A binder at this site on the DUF3037 domain-containing protein faced a mixed chemical problem: covering leucine and tryptophan side chains while accommodating the charged groups and polar loops around them. Burying greasy surface is generally favorable, but a polar group stripped of its water needs a new partner. All structures and outcomes here were computed rather than measured, with each effect judged by comparing predicted interfaces.

The target sequence was: MSHVFEYALLRAVPRQERGEFMNVGVLLYCSSLDYLRCRTHVDEARLHVLDPGIDMELLADSLRLWCGACDGSTAAQVRDTSLGQRFRWLTAPRSTLLQTSPTHTGRTENPDDDLDRLWRGLVLPPG

The starting design, an 80-residue helical minibinder, was: SKEAEMLELAERIMAAAQAGDKDGFREAFLRLVELYREAREAGKELEPEVLRQVFLSFELFYILRPHYPDIPVEDFLELQ

Structure prediction before any mutation:
Amino acid sequence: MSHVFEYALLRAVPRQERGEFMNVGVLLYCSSLDYLRCRTHVDEARLHVLDPGIDMELLADSLRLWCGACDGSTAAQVRDTSLGQRFRWLTAPRSTLLQTSPTHTGRTENPDDDLDRLWRGLVLPPG
Amino acid sequence: SKEAEMLELAERIMAAAQAGDKDGFREAFLRLVELYREAREAGKELEPEVLRQVFLSFELFYILRPHYPDIPVEDFLELQ
Repeated sequence: MSHVFEYALLRAVPRQERGEFMNVGVLLYCSSLDYLRCRTHVDEARLHVLDPGIDMELLADSLRLWCGACDGSTAAQVRDTSLGQRFRWLTAPRSTLLQTSPTHTGRTENPDDDLDRLWRGLVLPPG
Repeated sequence: SKEAEMLELAERIMAAAQAGDKDGFREAFLRLVELYREAREAGKELEPEVLRQVFLSFELFYILRPHYPDIPVEDFLELQ
């Protein structure tokens, strides 16, 4: 049976004023399957070309906070909310180091398969 | 020192978030923002670890911001 899912890419934005970014993760939400998961990958070499001064420790720690919001490990206040609320809050516009792409939709029979496909196709380096 | 206070505030912010202590989070976060704004306006160069903790606290606030409608996000956009 197919189910509607929504996803957004996680973007590292080293300098807001330049508007440049690199995909560093994908967040996928499927309401009918009670599914919210995040998968990440940081290509440090490509990010350093984009911004030689980027703080990789800050980026890694920020990603940990974001992914922890999926299962509520980030904070007690997150654990009191639905997965849909978490998805809407995580994908809301912001001007921080981590941002998201616009949300996109698709259909899935197994959200783990689609998360892996999107991660491999859009987050891992091409090839 | 002010930097030591900023590090302590960052720890209090994370602990308050984990405990669901909304008043503790609000109080510590607003004080941290005040200290960071003062340092930036004075042109002070903060230690990298202090800066990292300030920016992590901002990231945490953005994740939790629906719980703090009284803290305007726009007050912090210029600090980043």

The binder's third helix made most of the contacts, with help from the first. Each mutant was made from, and compared with, the best design so far, called the reference. Substitutions were always in the binder.

The first mutant changed Pro66 to Ile in the third helix, where the proline rested against target Trp89. It came out behind in the prediction. Isoleucine still touched Trp89, but binder Arg65 now lay near target Arg94, suggesting that a local shift had brought two positive charges together.

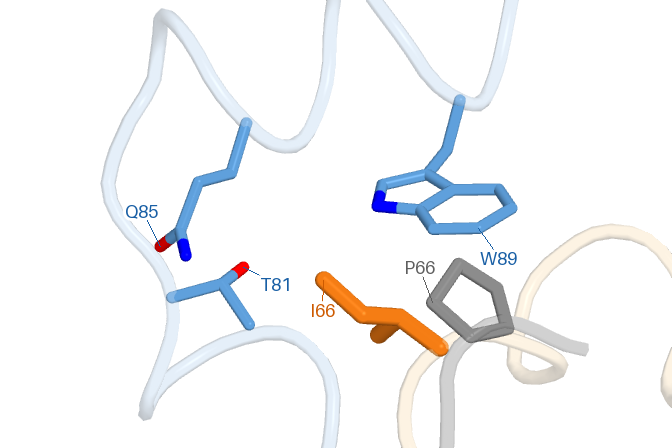
Pro66 to Ile, with the old side chain gray, the new one orange, and target Thr81, Gln85 and Trp89 blue. Each close-up shows one of several predicted models, with close polar atoms joined by dashes; the text follows the consensus of the predictions, so the two can differ.

Tyr62 to Arg replaced a third-helix ring that lay against target Arg94 and Thr96. The substitution was predicted to diminish binding. Arginine only grazed those two residues, so it probably gave up useful packing while bringing an unwelcome positive charge toward Arg94.

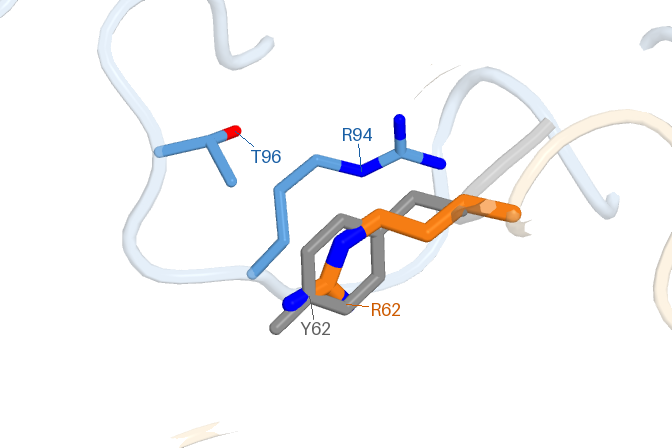
Tyr62 to Arg beside target Arg94 and Thr96.

The next mutant paired Glu59 to Asp with His67 to Gln, both in the third helix. Glu59 touched target Ser62 and hydrogen-bonded to target Thr96 and the backbone of Leu97 and Leu98, while His67 contacted target Gln77 and Trp89. The pair came out behind in the prediction. Aspartate, one carbon shorter, bonded to Ser62 but missed the loop, and glutamine kept Gln77 but lost Trp89. Either loss could have been responsible.

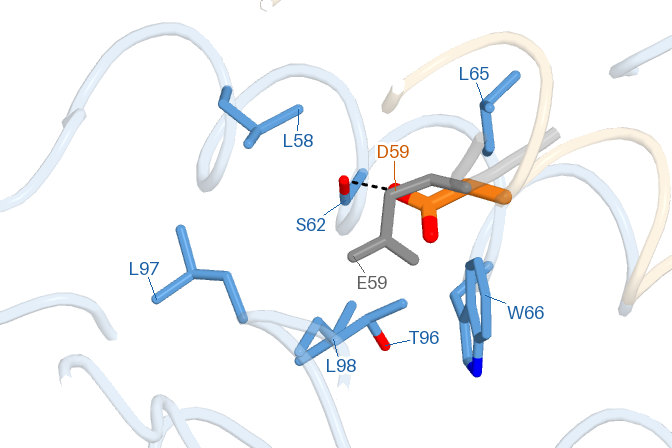
Glu59 to Asp among target Ser62, Trp66, Thr96, Leu97 and Leu98.

Arg52 to Asn altered a third-helix residue that formed salt bridges with target Asp55 and Glu57 and leaned on target Leu58. This mutant fell far behind in the prediction. The binder could no longer be placed reliably, leaving no new contacts to interpret. A short, neutral amide presumably could not replace the reach and charge that suited this acidic patch.

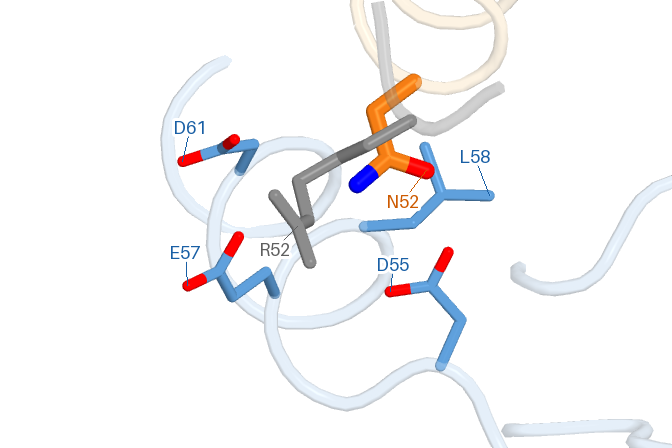
Arg52 to Asn near target Asp55, Glu57, Leu58 and Asp61.

Ala17 to Gly, in the first helix, came together with Gln80 to Phe, at the chain's end. Ala17 shared a backbone hydrogen bond with target Ala76, and Gln80 brushed target Ser95 and Thr96. Together they were predicted to diminish binding. The backbone bond survived and phenylalanine settled against Thr96, so the contacts did not explain the loss.

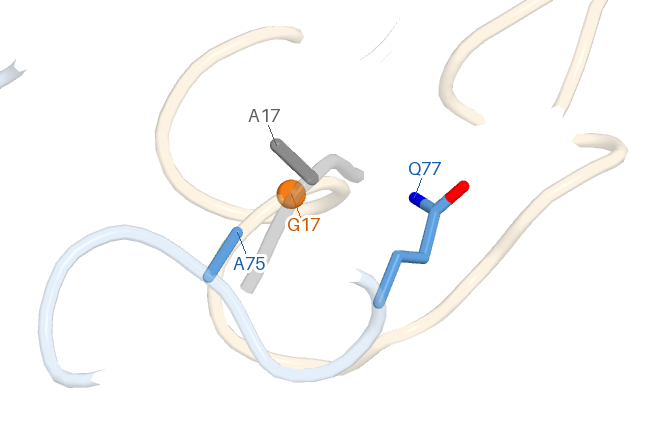
Ala17 to Gly near target Ala75 and Gln77.

Pro66 to Val placed a small branched side chain where proline met target Trp89. The prediction put it behind the reference. As with isoleucine, the Trp89 contact remained and binder Arg65 approached target Arg94. Proline may therefore have mattered for the local backbone shape, which a hydrophobic replacement could not reproduce.

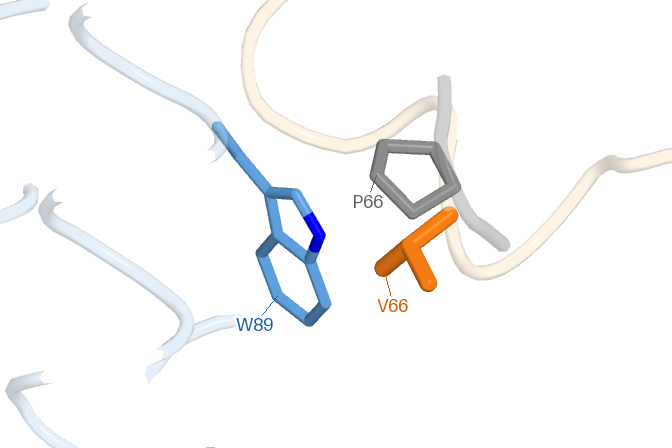
Pro66 to Val beside target Trp89.

Another mutant combined Arg40 to Lys, at a second-helix position with no stable target contact, and Glu59 to Met, at the residue bonded to the target's Thr96 loop. It was predicted to diminish binding sharply. Lysine also stayed clear of the target, while methionine touched target Trp66 and Thr96 without glutamate's hydrogen bonds. Losing those bonds seemed the likelier cause, though this pair could not establish it.

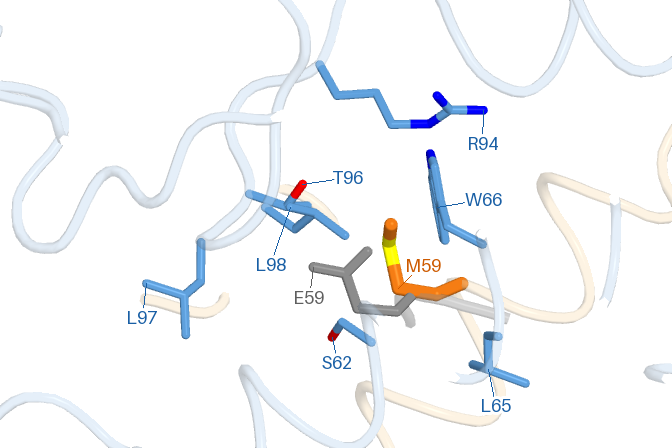
Glu59 to Met among target Ser62, Trp66, Arg94 and Thr96.

Ala19 to Thr, in the first helix, was made with Leu77 to Glu, in the fourth. The old residues only skimmed target Ala76 and Ser95, respectively. This mutant came out ahead in the prediction and became the reference. Threonine remained marginal and the new glutamate had no steady partner, so direct contacts offered no explanation. More polar side chains may have suited these edge positions, but neither substitution could be credited alone.

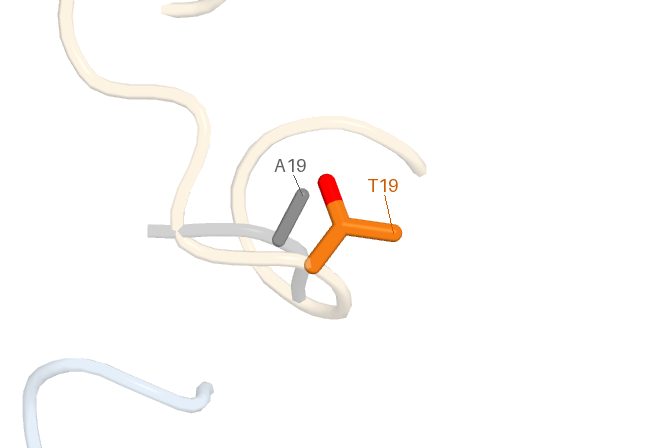
Ala19 to Thr, with no target residue near enough to be drawn.

Tyr62 to Ile exchanged the ring lying on target Arg94 and Thr96 for a branched aliphatic group. Predicted binding was about unchanged, and the reference stayed. Isoleucine kept the Arg94 contact and its backbone bonded to target Trp89, perhaps offsetting contacts lost nearby. An aromatic ring seemed dispensable here.

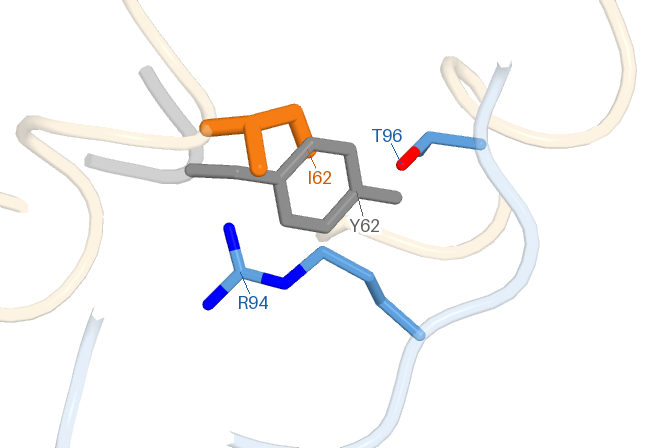
Tyr62 to Ile beside target Arg94 and Thr96.

Glu59 to Met was then paired with Val73 to Gln, at a fourth-helix position lacking any regular target partner. In this reference, Glu59 touched target Ser62, hydrogen-bonded to target Trp66 and Thr96, and formed a salt bridge with target Arg94. The mutant landed far behind in the prediction. Glutamine found no partner either, and methionine lay against target Ser62, Trp66 and Leu98, apparently a poor exchange for the polar bonds.

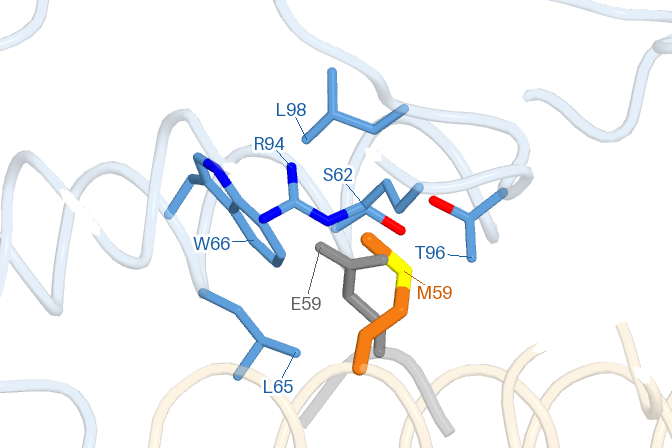
Glu59 to Met near target Ser62, Trp66, Arg94 and Leu98.

Made alone, Glu59 to Met replaced that same carboxylate between target Trp66, Arg94 and Thr96. It was predicted to diminish binding greatly, so this substitution needed no companion to do harm. Methionine touched target Ser62 and Trp66, but probably left the surrounding polar groups without a good partner. Binder Gln18 also lost its bonds to the backbone of target Ser73 and Thr74.

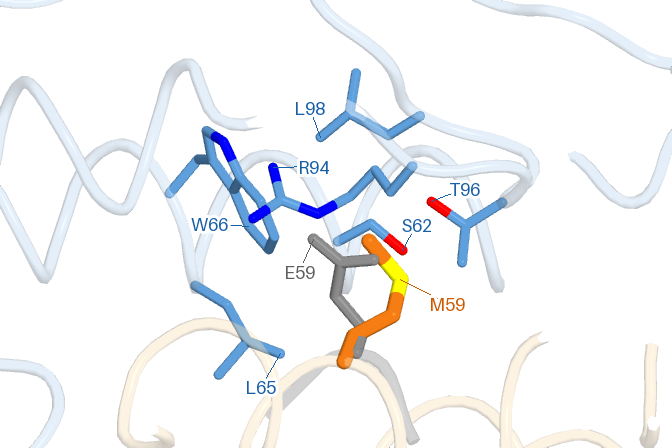
Glu59 to Met with target Ser62, Leu65, Trp66, Arg94 and Thr96.

Lys22 to Asn changed a second-helix residue that just reached target Gln77. The mutant finished about level in the prediction and was not kept. Asparagine hydrogen-bonded to Gln77, which gained packing from binder Leu64 but lost it from binder Tyr68. A new hydrogen bond often merely replaces one to water, which may explain the even result.

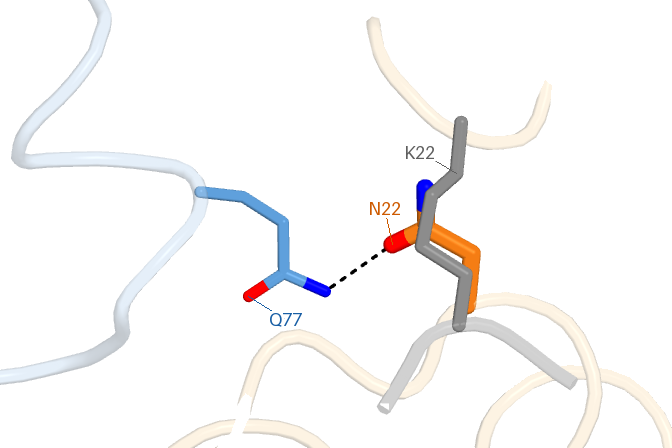
Lys22 to Asn beside target Gln77.

Arg65 to Ala shortened a third-helix side chain that had no consistent target contact. It was predicted to boost binding, and this mutant became the reference. Alanine nestled against target Trp89, and the backbones of binder Tyr62 and Ile63 gained hydrogen bonds to that tryptophan, although binder Glu59 lost its links to target Arg94 and Thr96. Removing a bulky positive group, seen near Arg94 in earlier mutants, plausibly let the helix sit more snugly.

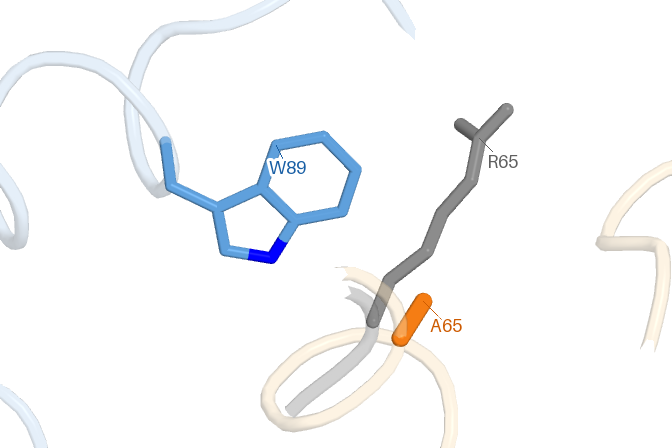
Arg65 to Ala beside target Trp89.

Ala17 to Gly and Gln80 to Phe were repeated on this reference, where Ala17 bonded to the backbone of target Ala76 and Gln80 grazed target Thr96 and Leu97. The pair came out behind in the prediction. Glycine kept the bond and phenylalanine met Thr96, but binder Glu77 lost the packing it had by now gained on target Ser95. Glycine can also loosen a helix, though its share remained unknown.

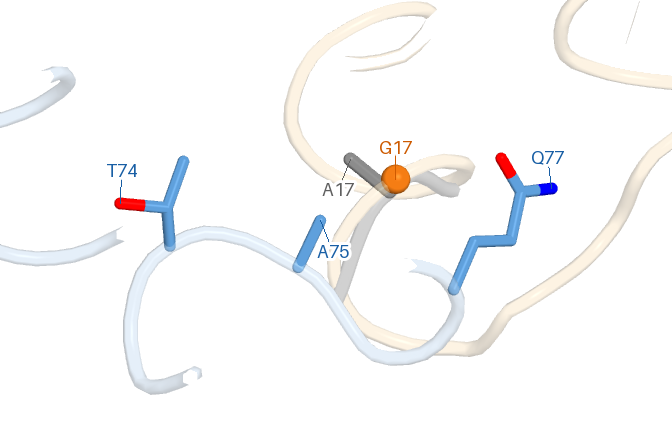
Ala17 to Gly near target Thr74, Ala75 and Gln77.

Lys22 to Asn was next combined with Gln80 to Phe. Lys22 now rested on target Gln77, while Gln80 lay at the fringe of target Thr96 and Leu97. Predicted binding diminished. Asparagine again bonded to Gln77 and phenylalanine touched Thr96, but binder Glu49 drew near target Glu57, a possible repulsion. Since asparagine had made little difference earlier, suspicion fell on phenylalanine.

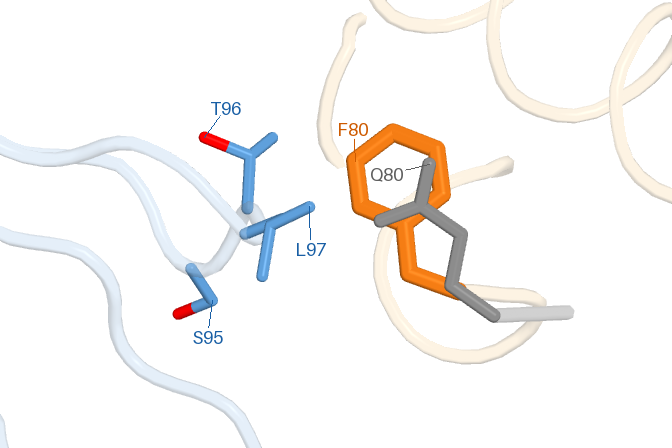
Gln80 to Phe near target Ser95, Thr96 and Leu97.

Glu59 to Met was then made on this reference, where the glutamate retained its contact with target Ser62 and its hydrogen bond to target Trp66. It came out far behind in the prediction. Methionine touched target Ser62 and Leu98 without that bond, suggesting that glutamate's polar tip mattered even without a salt bridge.

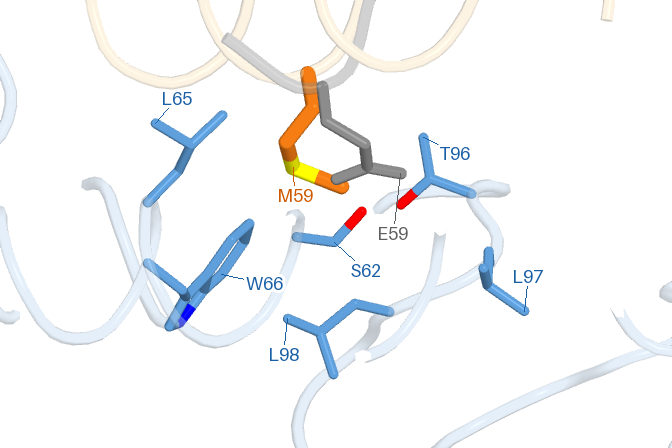
Glu59 to Met among target Ser62, Leu65, Trp66 and Leu98.

Gln80 to Phe by itself changed only the terminal residue skirting target Thr96 and Leu97. The prediction placed it behind the reference. The ring gained contact with Thr96, but binder Glu77 left target Ser95, and binder Lys22 and Tyr68 lost their packing on target Gln77. Accommodating the ring may have disturbed more than it added.

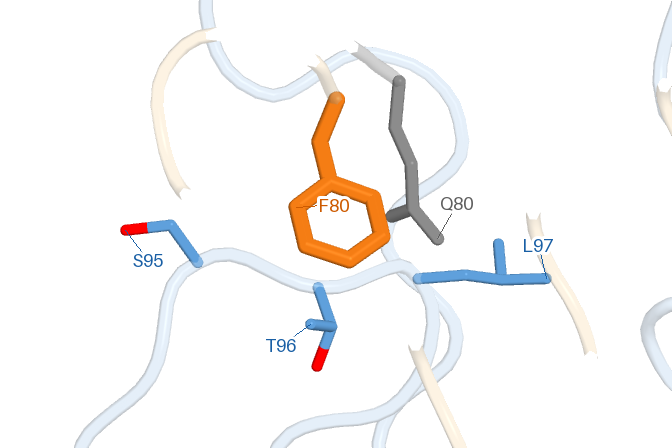
Gln80 to Phe beside target Ser95, Thr96 and Leu97.

Tyr62 to Thr was paired with Ala65 to Gln. Tyr62 lay on target Thr96 and bonded through its backbone to target Trp89, which Ala65 also touched. The mutant drew about level in the prediction and was not kept. Both new residues preserved those contacts. Unless opposing effects cancelled, position 65 tolerated a larger neutral side chain, hinting that arginine's charge had been the problem.

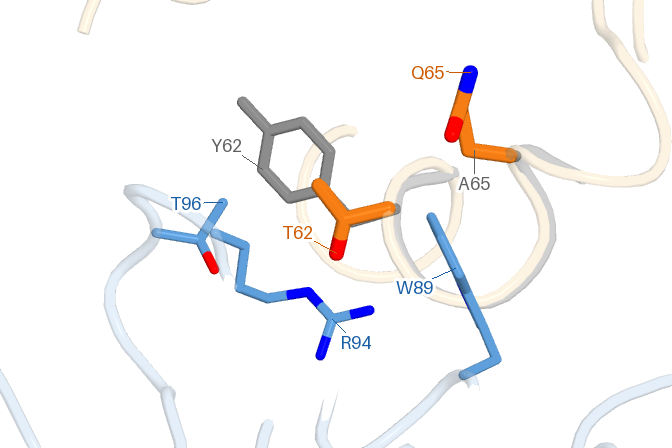
Tyr62 to Thr and Ala65 to Gln near target Trp89, Arg94 and Thr96.

The best design carried Ala19 to Thr, Arg65 to Ala and Leu77 to Glu, and came out far ahead of the start in the prediction. Its sequence was: SKEAEMLELAERIMAAAQTGDKDGFREAFLRLVELYREAREAGKELEPEVLRQVFLSFELFYILAPHYPDIPVEDFEELQ

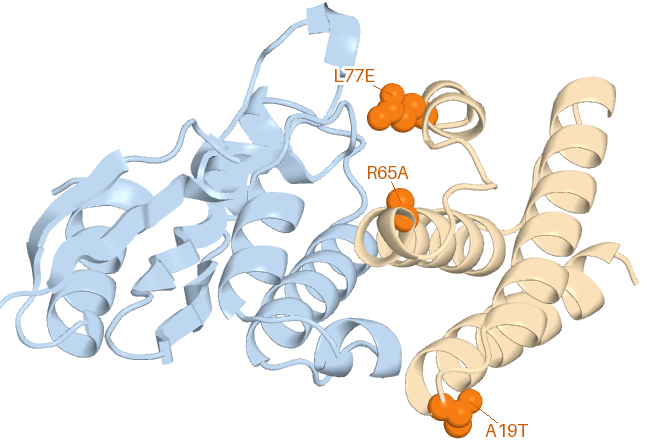
The final complex, with the target pale blue, the binder pale orange, and side chains that differ from the start as orange spheres.

Overall, the predictions favored a binder with two charged anchors: a long, positive Arg52 facing target Asp55 and Glu57, and Glu59 reaching the polar groups around target Trp66. Binder Met14, Phe55, Leu56 and Ile63 covered target Leu58 and Leu65, though none was varied. At target Trp89, the predictions preferred binder Pro66 and an uncharged residue at 65, while position 62 accepted several neutral side chains. Polar residues at binder positions 19 and 77 were favored as a pair. The choices predicted to weaken binding, and so to avoid, were methionine at 59 and asparagine at 52 above all, then arginine at 62 or 65, branched replacements for Pro66, and phenylalanine at 80.